# Side-chain replacements in a minibinder against an anti-sigma factor antagonist

Target sequence: MIQALNFDTYSIMEFKIEELDFMTTPKASEGINNLLNELNFPDIILDLHNLNYIDSMGLSVLINISRKLKENNREMIAVCNSSKILQLFYIAQLDTFFKIFSTIDDAREYFSSKKKQ

Starting binder sequence: SESPEKKKRREAAAKEISKELDEVLEEKIKNASPEKAEKYRQFGENNKEAYVNIFVLLADEVSSPELKKAKEKYLEEQLKFLD

Backbone model:
């Protein structure tokens, strides 16, 4: 369901699922929380490029993960290039909770720039 | 952690947002085929708590007009996936 690539200062967590909704969020949330605990709460890039559907349960899970990372002095950012999903993200103003990038390269560059600080 | 005053405002916002969602879904169900009406009911059953949580959290970040617009546009776009 979720694949992680771990680097020294951040991890990329790719959702392998196409739908993040009331049916898939329990397992997805458990998977992310287990990875965060295992990795001791790194900064993360949540790679959502496979998603073609998300409901309110999915959006709430993303917000909750971002807030949990912030409480641990870490940051979640997201990668998504689906116009339909991005429209929901911006309408619900998810960009007030976490940064959203169109490509994995831009997200990686963001964390590389942050590291220099 | 949360002051009594902030908790009271959050609970009031949650109640209002829940009522608004119920009203929108009731209107959609009333005007829908039996198949679509069931999809709208399932959306409400499965998504209401999360929907309320999203917009209660957003209420602390944006103005009341921005929040109202966000809720209306969000429901319009989200429910299109059920059409």
């Amino acid at each position: 369901m979720i694949q992680a690539l771990n680097f020294d200062t951040y991890s990329i967590m790719e959702f392998k699922i196409e739908e993040l909704d009331f049916m898939t969020t329990p397992k997805a949330s458990e998977g992310i929380n287990n990875l965060l605990n295992e990795l001791n709460f790194p900064d993360i890039i949540l790679d959502l490029h496979n998603l073609n559907y998300i409901d309110s349960m999915g959006l709430s899970v993303l917000i909750n993960i971002s807030r949990k990372l912030k409480e641990n002095n870490r940051e979640m950012i997201a990668v998504c290039n689906s116009s339909k999903i991005l429209q929901l993200f911006y309408i619900a103003q998810l960009d007030t909770f976490f940064k959203i990038f169109s490509t994995i390269d831009d997200a990686r560059e963001y964390f590389s720039s942050k590291k220099k600080q | 952690s949360e002051s009594p005053e902030k908790k009271k405002r959050r609970e009031a916002a949650a109640k209002e947002i829940s009522k608004e969602l119920d009203e929108v879904l009731e209107e959609k169900i009333k005007n829908a085929s039996p198949e679509k009406a069931e999809k709208y009911r399932q959306f409400g059953e499965n998504n209401k708590e999360a929907y309320v949580n999203i917009f209660v959290l957003l209420a602390d970040e944006v103005s009341s007009p921005e929040l109202k617009k966000a809720k209306e546009k969000y429901l319009e776009e989200q429910l299109k996936f059920l059409d």

The target was an anti-sigma factor antagonist, or possibly one domain of it, from unclassified Spirochaetota. Its site combined a hydrophobic surface (Leu59, Ile63, Leu88, Ile91, Ala92, Phe97) with polar residues including Asp55, Ser56, Ser60 and Arg67. The 83-residue starting binder engaged it through helices 2 and 3. All structures and binding effects described here were computed, not measured.

## Variant 1: p.Phe55Leu + p.Leu57Ile

In binder helix 2, Phe55 grazed target Ala92, and Leu57 rested against target Arg67 and Phe97. With both replaced, the modelled complex seemed far more loosely bound than that of the starting design. No reliable binding arrangement emerged. The β-branched isoleucine may have suited the helix poorly, but neither replacement was tested alone.

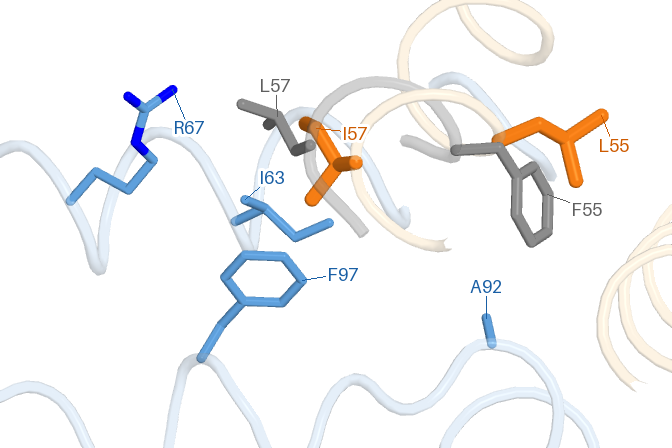
Binder p.Phe55Leu + p.Leu57Ile overlaid on the earlier pose, with old side chains gray, new ones orange, and target Ile63, Arg67, Ala92 and Phe97 blue. Each close-up shows one of several predicted models, with close polar atoms joined by dashes; some don't hold up in repeat predictions, and the text doesn't count them.

## Variant 2: p.Leu57Phe + p.Phe81Tyr

Binder Leu57 contacted target Arg67 and Phe97, while Phe81, in helix 3, lay against target Tyr53, Lys84 and Leu88. For this pair, predicted binding was much lower. The new Phe57 also reached target Ile63, but Tyr81 only brushed target Lys84, and binder Asn46 and Asn47 lost target Phe22 and Asp55, respectively. These losses probably outweighed the added packing.

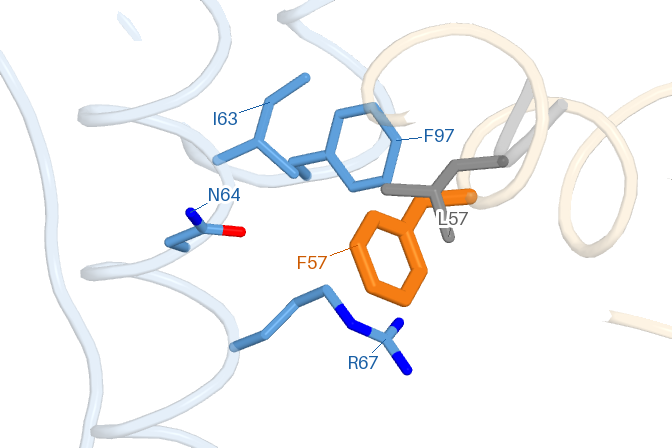
Binder p.Leu57Phe with target Ile63, Asn64, Arg67 and Phe97.

## Variant 3: p.Leu57Val + p.Glu77Pro

Binder Leu57, beside target Arg67 and Phe97, was replaced together with Glu77, which met target Gln87 and Ile91 from helix 3. The combination was likely a major setback, according to the prediction. The binder could not be placed with confidence. Proline lacks a backbone amide hydrogen and may have disrupted helix 3, although the shorter valine could also have contributed.

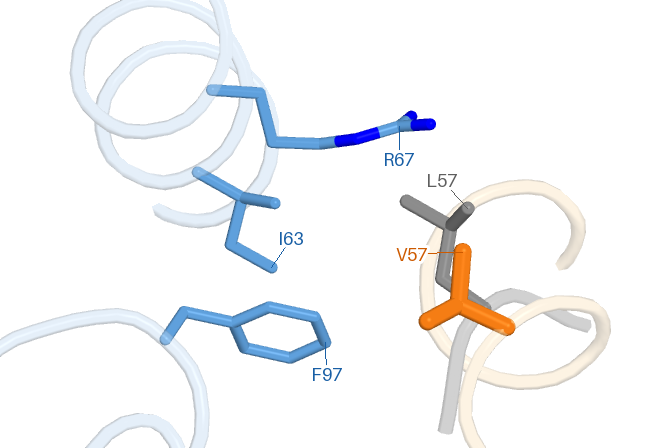
Binder p.Leu57Val overlaid on the earlier pose, with target Ile63, Arg67 and Phe97.

## Variant 4: p.Ala50Phe + p.Lys73Arg

Binder Ala50, in helix 2, sat against target Ser56 and Met57, and Lys73, in helix 3, against target Ile91. The mutant was expected to bind far less avidly than the running best, still the starting design. Its position on the target was uncertain. A phenyl ring plausibly overfilled a space suited to a methyl group, though the arginine's effect was not isolated.

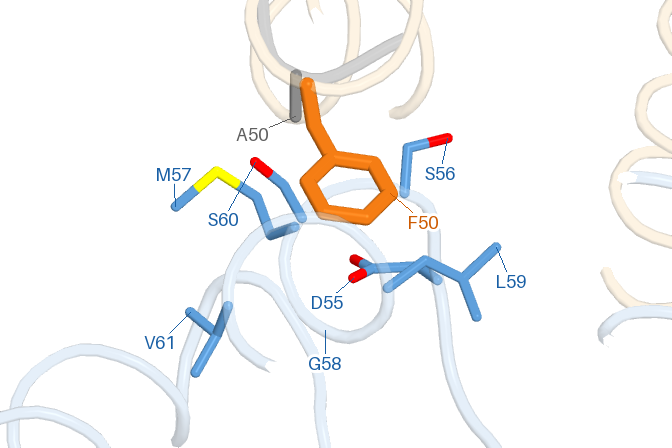
Binder p.Ala50Phe overlaid on the earlier pose, with target Asp55 through Val61.

## Variant 5: p.Glu61Phe + p.Glu77Leu

Binder Glu61, in helix 2, scarcely reached target Thr96, and Glu77 contacted target Gln87 and Ile91. When both replacements were introduced, predicted binding improved, and this variant became the running best. Phe61 packed against target Phe97, while Leu77 kept the earlier partners and added target Leu88. Two hydrogen bonds, to target Ser60 and the Met57 backbone, were lost. Exchanging carboxylates for nonpolar groups beside hydrophobic surface probably more than compensated, although each replacement's share was unknown.

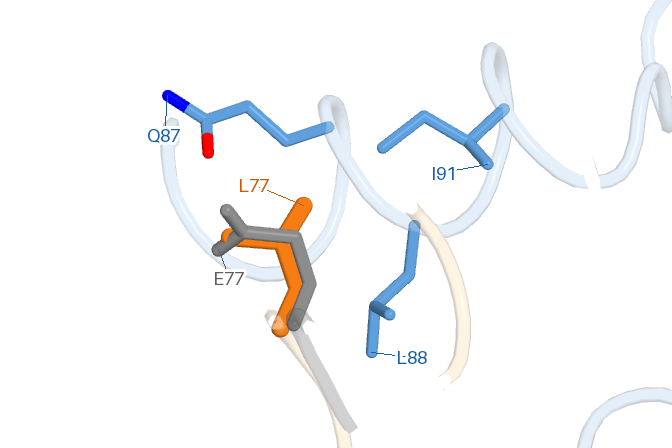
Binder p.Glu77Leu with target Gln87, Leu88 and Ile91.

## Variant 6: p.Glu2Phe + p.Ala70Ser

Binder Glu2, in the N-terminal loop, had no persistent target contact, and Ala70, in helix 3, grazed target Ile91. With these replacements, the modelled complex seemed much more loosely bound. Phe2 found no stable partner, whereas Ser70 hydrogen-bonded to target Gln93 and the Ile91 backbone. The gains in contact did not explain the result.

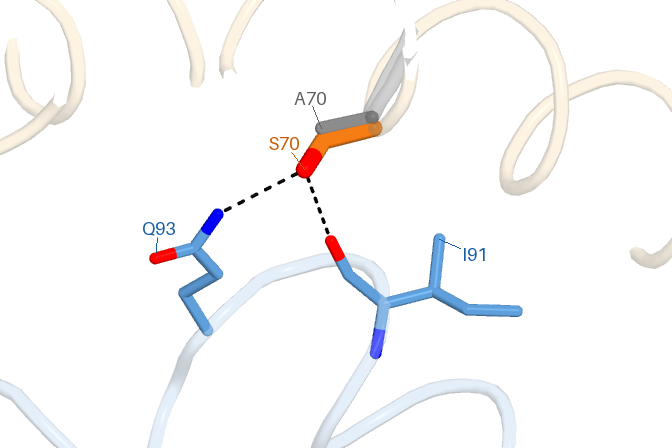
Binder p.Ala70Ser with target Ile91 and Gln93.

## Variant 7: p.Phe43Ser

Binder Phe43, in helix 2, made only marginal contact with target Ser56. For p.Phe43Ser, computed binding was lower. Ser43 had no lasting target contact, and binder Asn47 lost its hydrogen bond to the target Ser56 side chain, although other contacts formed. The ring may have acted indirectly, by supporting the binder's fold.

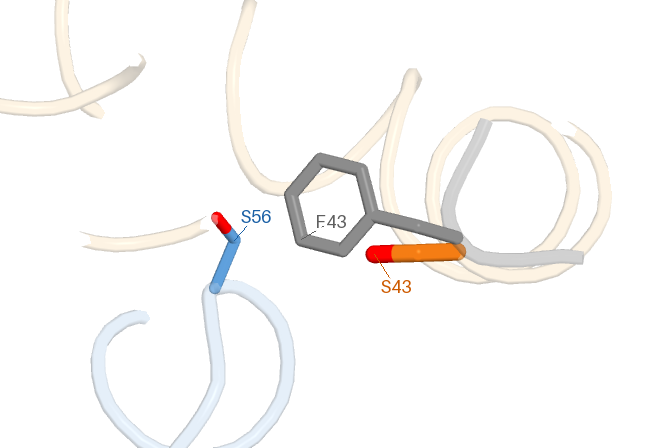
Binder p.Phe43Ser with target Ser56.

## Variant 8: p.Ala70Ser + p.Tyr74Phe

In binder helix 3, Ala70 brushed target Ile91, while Tyr74 hydrogen-bonded to target Ser56 and lay against Leu59, Leu88 and Ala92. The pair was predicted to be a setback. Ser70 still only skimmed target Ile91, and Phe74 retained just target Leu59 and Leu88. Binder Asn47 also lost a hydrogen bond to target Ser56. The tyrosine hydroxyl may have organized this polar cluster, but p.Ala70Ser, present in two weakened variants, could have shared responsibility.

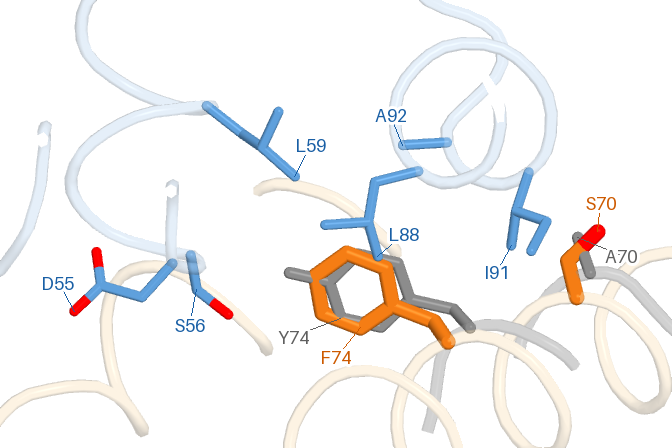
Binder p.Ala70Ser + p.Tyr74Phe with target Ser56, Leu59, Leu88, Ile91 and Ala92.

## Variant 9: p.Ala50Gln + p.Phe61Val

Binder Ala50 abutted target Ser56 and Met57, and Phe61 abutted target Phe97. This mutant was expected to bind much less avidly than the running best. No dependable complex was obtained. Crowding by glutamine, loss of aromatic packing, or both could have been responsible.

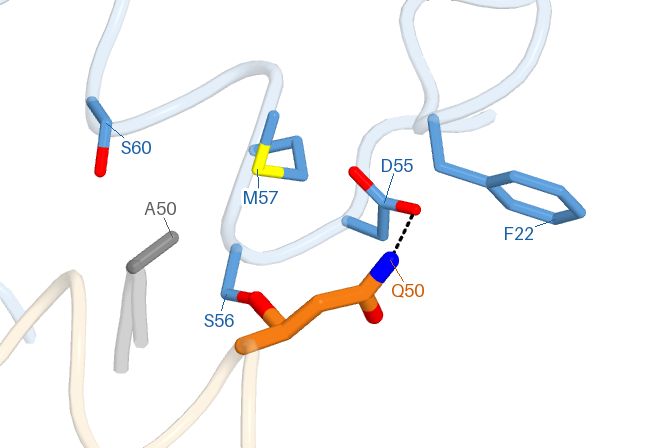
Binder p.Ala50Gln with target Phe22, Asp55, Ser56, Met57 and Ser60.

## Variant 10: p.Phe43Ile

Binder Phe43 only just reached target Ser56. When isoleucine was introduced there, predicted binding was greatly weakened. The binding geometry was unresolved. Since neither serine nor isoleucine could substitute, the ring's shape, beyond its hydrophobicity, may have mattered within the binder.

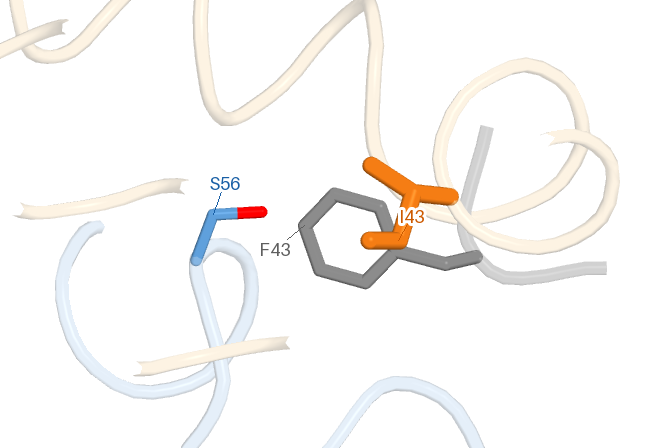
Binder p.Phe43Ile with target Ser56.

## Variant 11: p.Ile54Val + p.Leu58Phe

In binder helix 2, Ile54 nestled among target Ser56, Leu59, Ser60 and Ile63, and Leu58 met target Ala92 and Gln93. With both replaced, the modelled complex seemed more loosely bound. Val54 kept only target Ser60 and Ile63, and Phe58 only target Gln93. The smaller valine probably left a gap, and the rigid ring may have fitted less well than leucine.

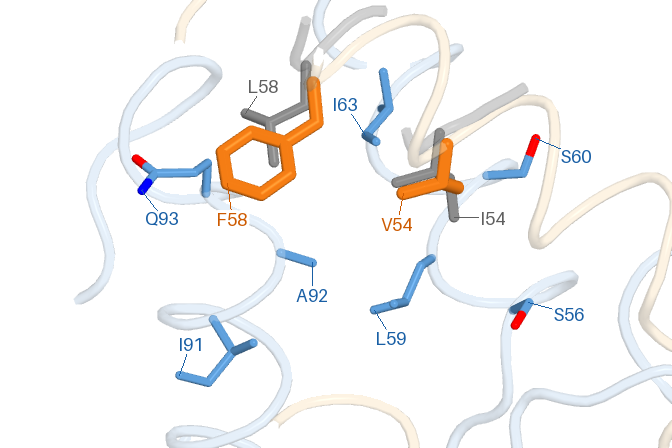
Binder p.Ile54Val + p.Leu58Phe with target Ser56, Leu59, Ser60, Ile63, Ala92 and Gln93.

## Variant 12: p.Asn47Gln + p.Leu57Met

In binder helix 2, Asn47 hydrogen-bonded to target Asp55 and Ser56, and Leu57 contacted target Arg67 and Phe97. For this pair, predicted binding was far lower. Gln47 kept the bonds to target Ser56 but lost that to Asp55, while Met57 added target Ile63. Binder Gln78 lost target Ile54 and Asp55, and binder Lys73 lost target Ile91. Glutamine's extra methylene may have misaligned the polar network, though methionine's role remained open.

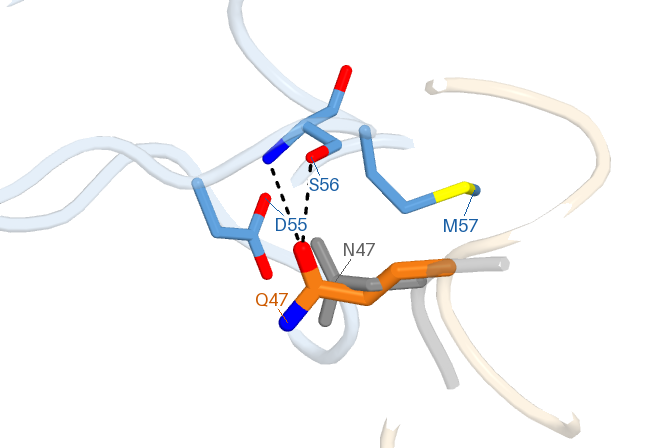
Binder p.Asn47Gln with target Asp55, Ser56 and Met57.

## Variant 13: p.Ala50Leu + p.Tyr74Ile

Binder Ala50 faced target Ser56 and Met57, and Tyr74 bridged target Ser56, Leu59, Leu88 and Ala92. The combination was computed to be a severe setback. No trustworthy placement was found. Leucine was plausibly too bulky, and isoleucine offered neither tyrosine's reach nor its hydroxyl.

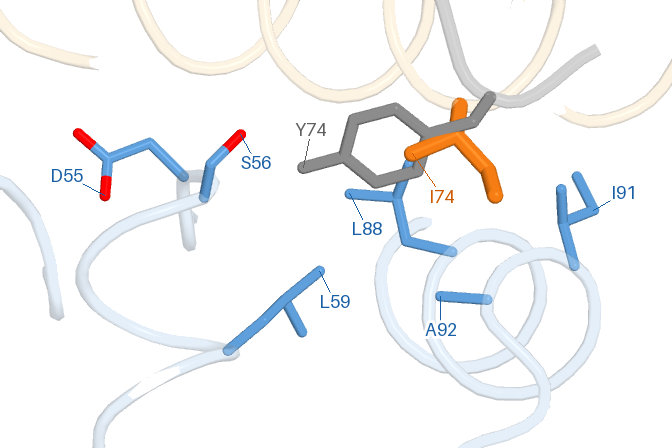
Binder p.Tyr74Ile overlaid on the earlier pose, with target Ser56, Leu59, Leu88, Ile91 and Ala92.

## Variant 14: p.Ala50Gly

Binder Ala50 lay against target Ser56 and Met57. The glycine mutant was expected to bind more avidly than the running best, and it was carried forward. Gly50 lightly touched target Ser56, Met57 and Ser60. Binder Glu49 now packed against target Met57, and binder Asn53 hydrogen-bonded to target Ser60 and Asn64, although binder Lys73 lost target Ile91. Glycine usually destabilizes helices, but removing the methyl group may have let helix 2 settle closer. That reading also fitted the poor predictions for all three variants with larger residues here.

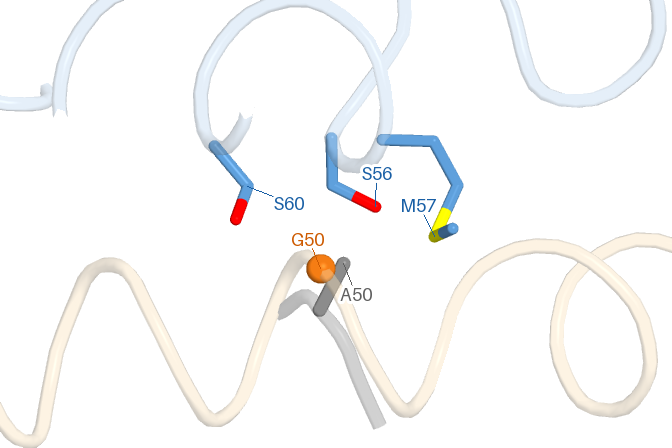
Binder p.Ala50Gly with target Ser56, Met57 and Ser60.

## Variant 15: p.Tyr51Phe

Binder Tyr51, in helix 2, hydrogen-bonded through its backbone to target Ser56. When phenylalanine was introduced, predicted binding was essentially unchanged, and the replacement was not retained. Phe51 grazed target Ser56, and binder Glu66 gained a hydrogen bond to target Gln93. The hydroxyl apparently contributed little.

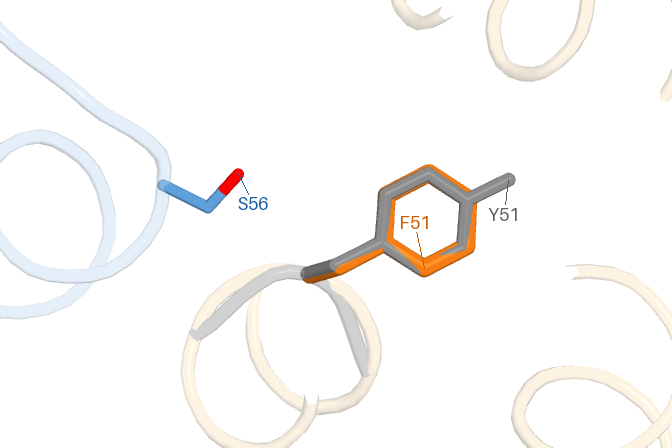
Binder p.Tyr51Phe with target Ser56.

## Variant 16: p.Leu57Asn + p.Asp83Asn

Binder Leu57 rested against target Arg67 and Phe97, while the C-terminal Asp83 had no persistent target contact. With both replaced, the modelled complex seemed more tightly bound, and the pair was kept. Asn57 preserved leucine's contacts, added target Ile63 and hydrogen-bonded to target Arg67. Asn83 packed against target Tyr53 and bonded to it through its own backbone. Binder Glu2 formed a salt bridge with target Arg67, although binder Arg10 brought a like charge nearby and some contacts with target Ser56, Ser60 and Thr96 were lost. A compact amide may have suited the arginine, and a neutral terminal side chain the tyrosine, but neither could be credited alone.

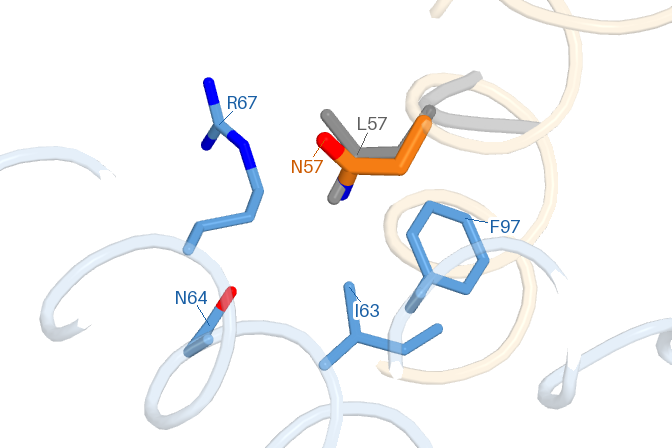
Binder p.Leu57Asn with target Ile63, Asn64, Arg67 and Phe97.

## p.Ala50Gly + p.Leu57Asn + p.Glu61Phe + p.Glu77Leu + p.Asp83Asn

Variant 16, carrying these five replacements, was the best design overall. Its interface was modelled with confidence, and its predicted binding was far better than the starting design's.

Final binder sequence: SESPEKKKRREAAAKEISKELDEVLEEKIKNASPEKAEKYRQFGENNKEGYVNIFVNLADFVSSPELKKAKEKYLELQLKFLN

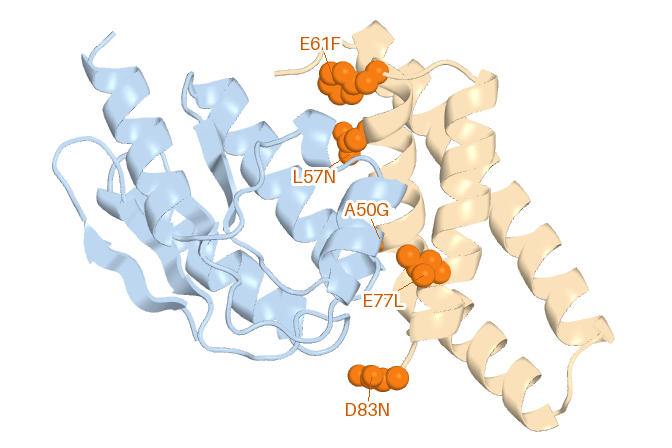
The final complex, with the target pale blue, the binder pale orange and side chains differing from the start as orange spheres.

The predictions favored a hydrophobic core with closely fitted polar edges. Binder Ile54, Leu58, Phe61, Tyr74, Leu77 and Phe81 covered the target's nonpolar surface, while binder Asn47, Gln78 and the Tyr74 hydroxyl engaged the target's Asp55–Ser56 segment. Glycine was preferred at binder position 50, where it accompanied hydrogen bonds from Asn53 to target Ser60 and Asn64. Asparagines at binder positions 57 and 83, tested only together, suited target Arg67 and Tyr53.

The predictions disfavored replacing binder Phe43, despite its minimal target contact. On the less direct evidence of paired replacements, they also argued against bulk at binder position 50, shortening Ile54, lengthening Asn47, other hydrophobic residues in place of Leu57, serine at 70, loss of the Tyr74 hydroxyl, proline at 77 and tyrosine at 81.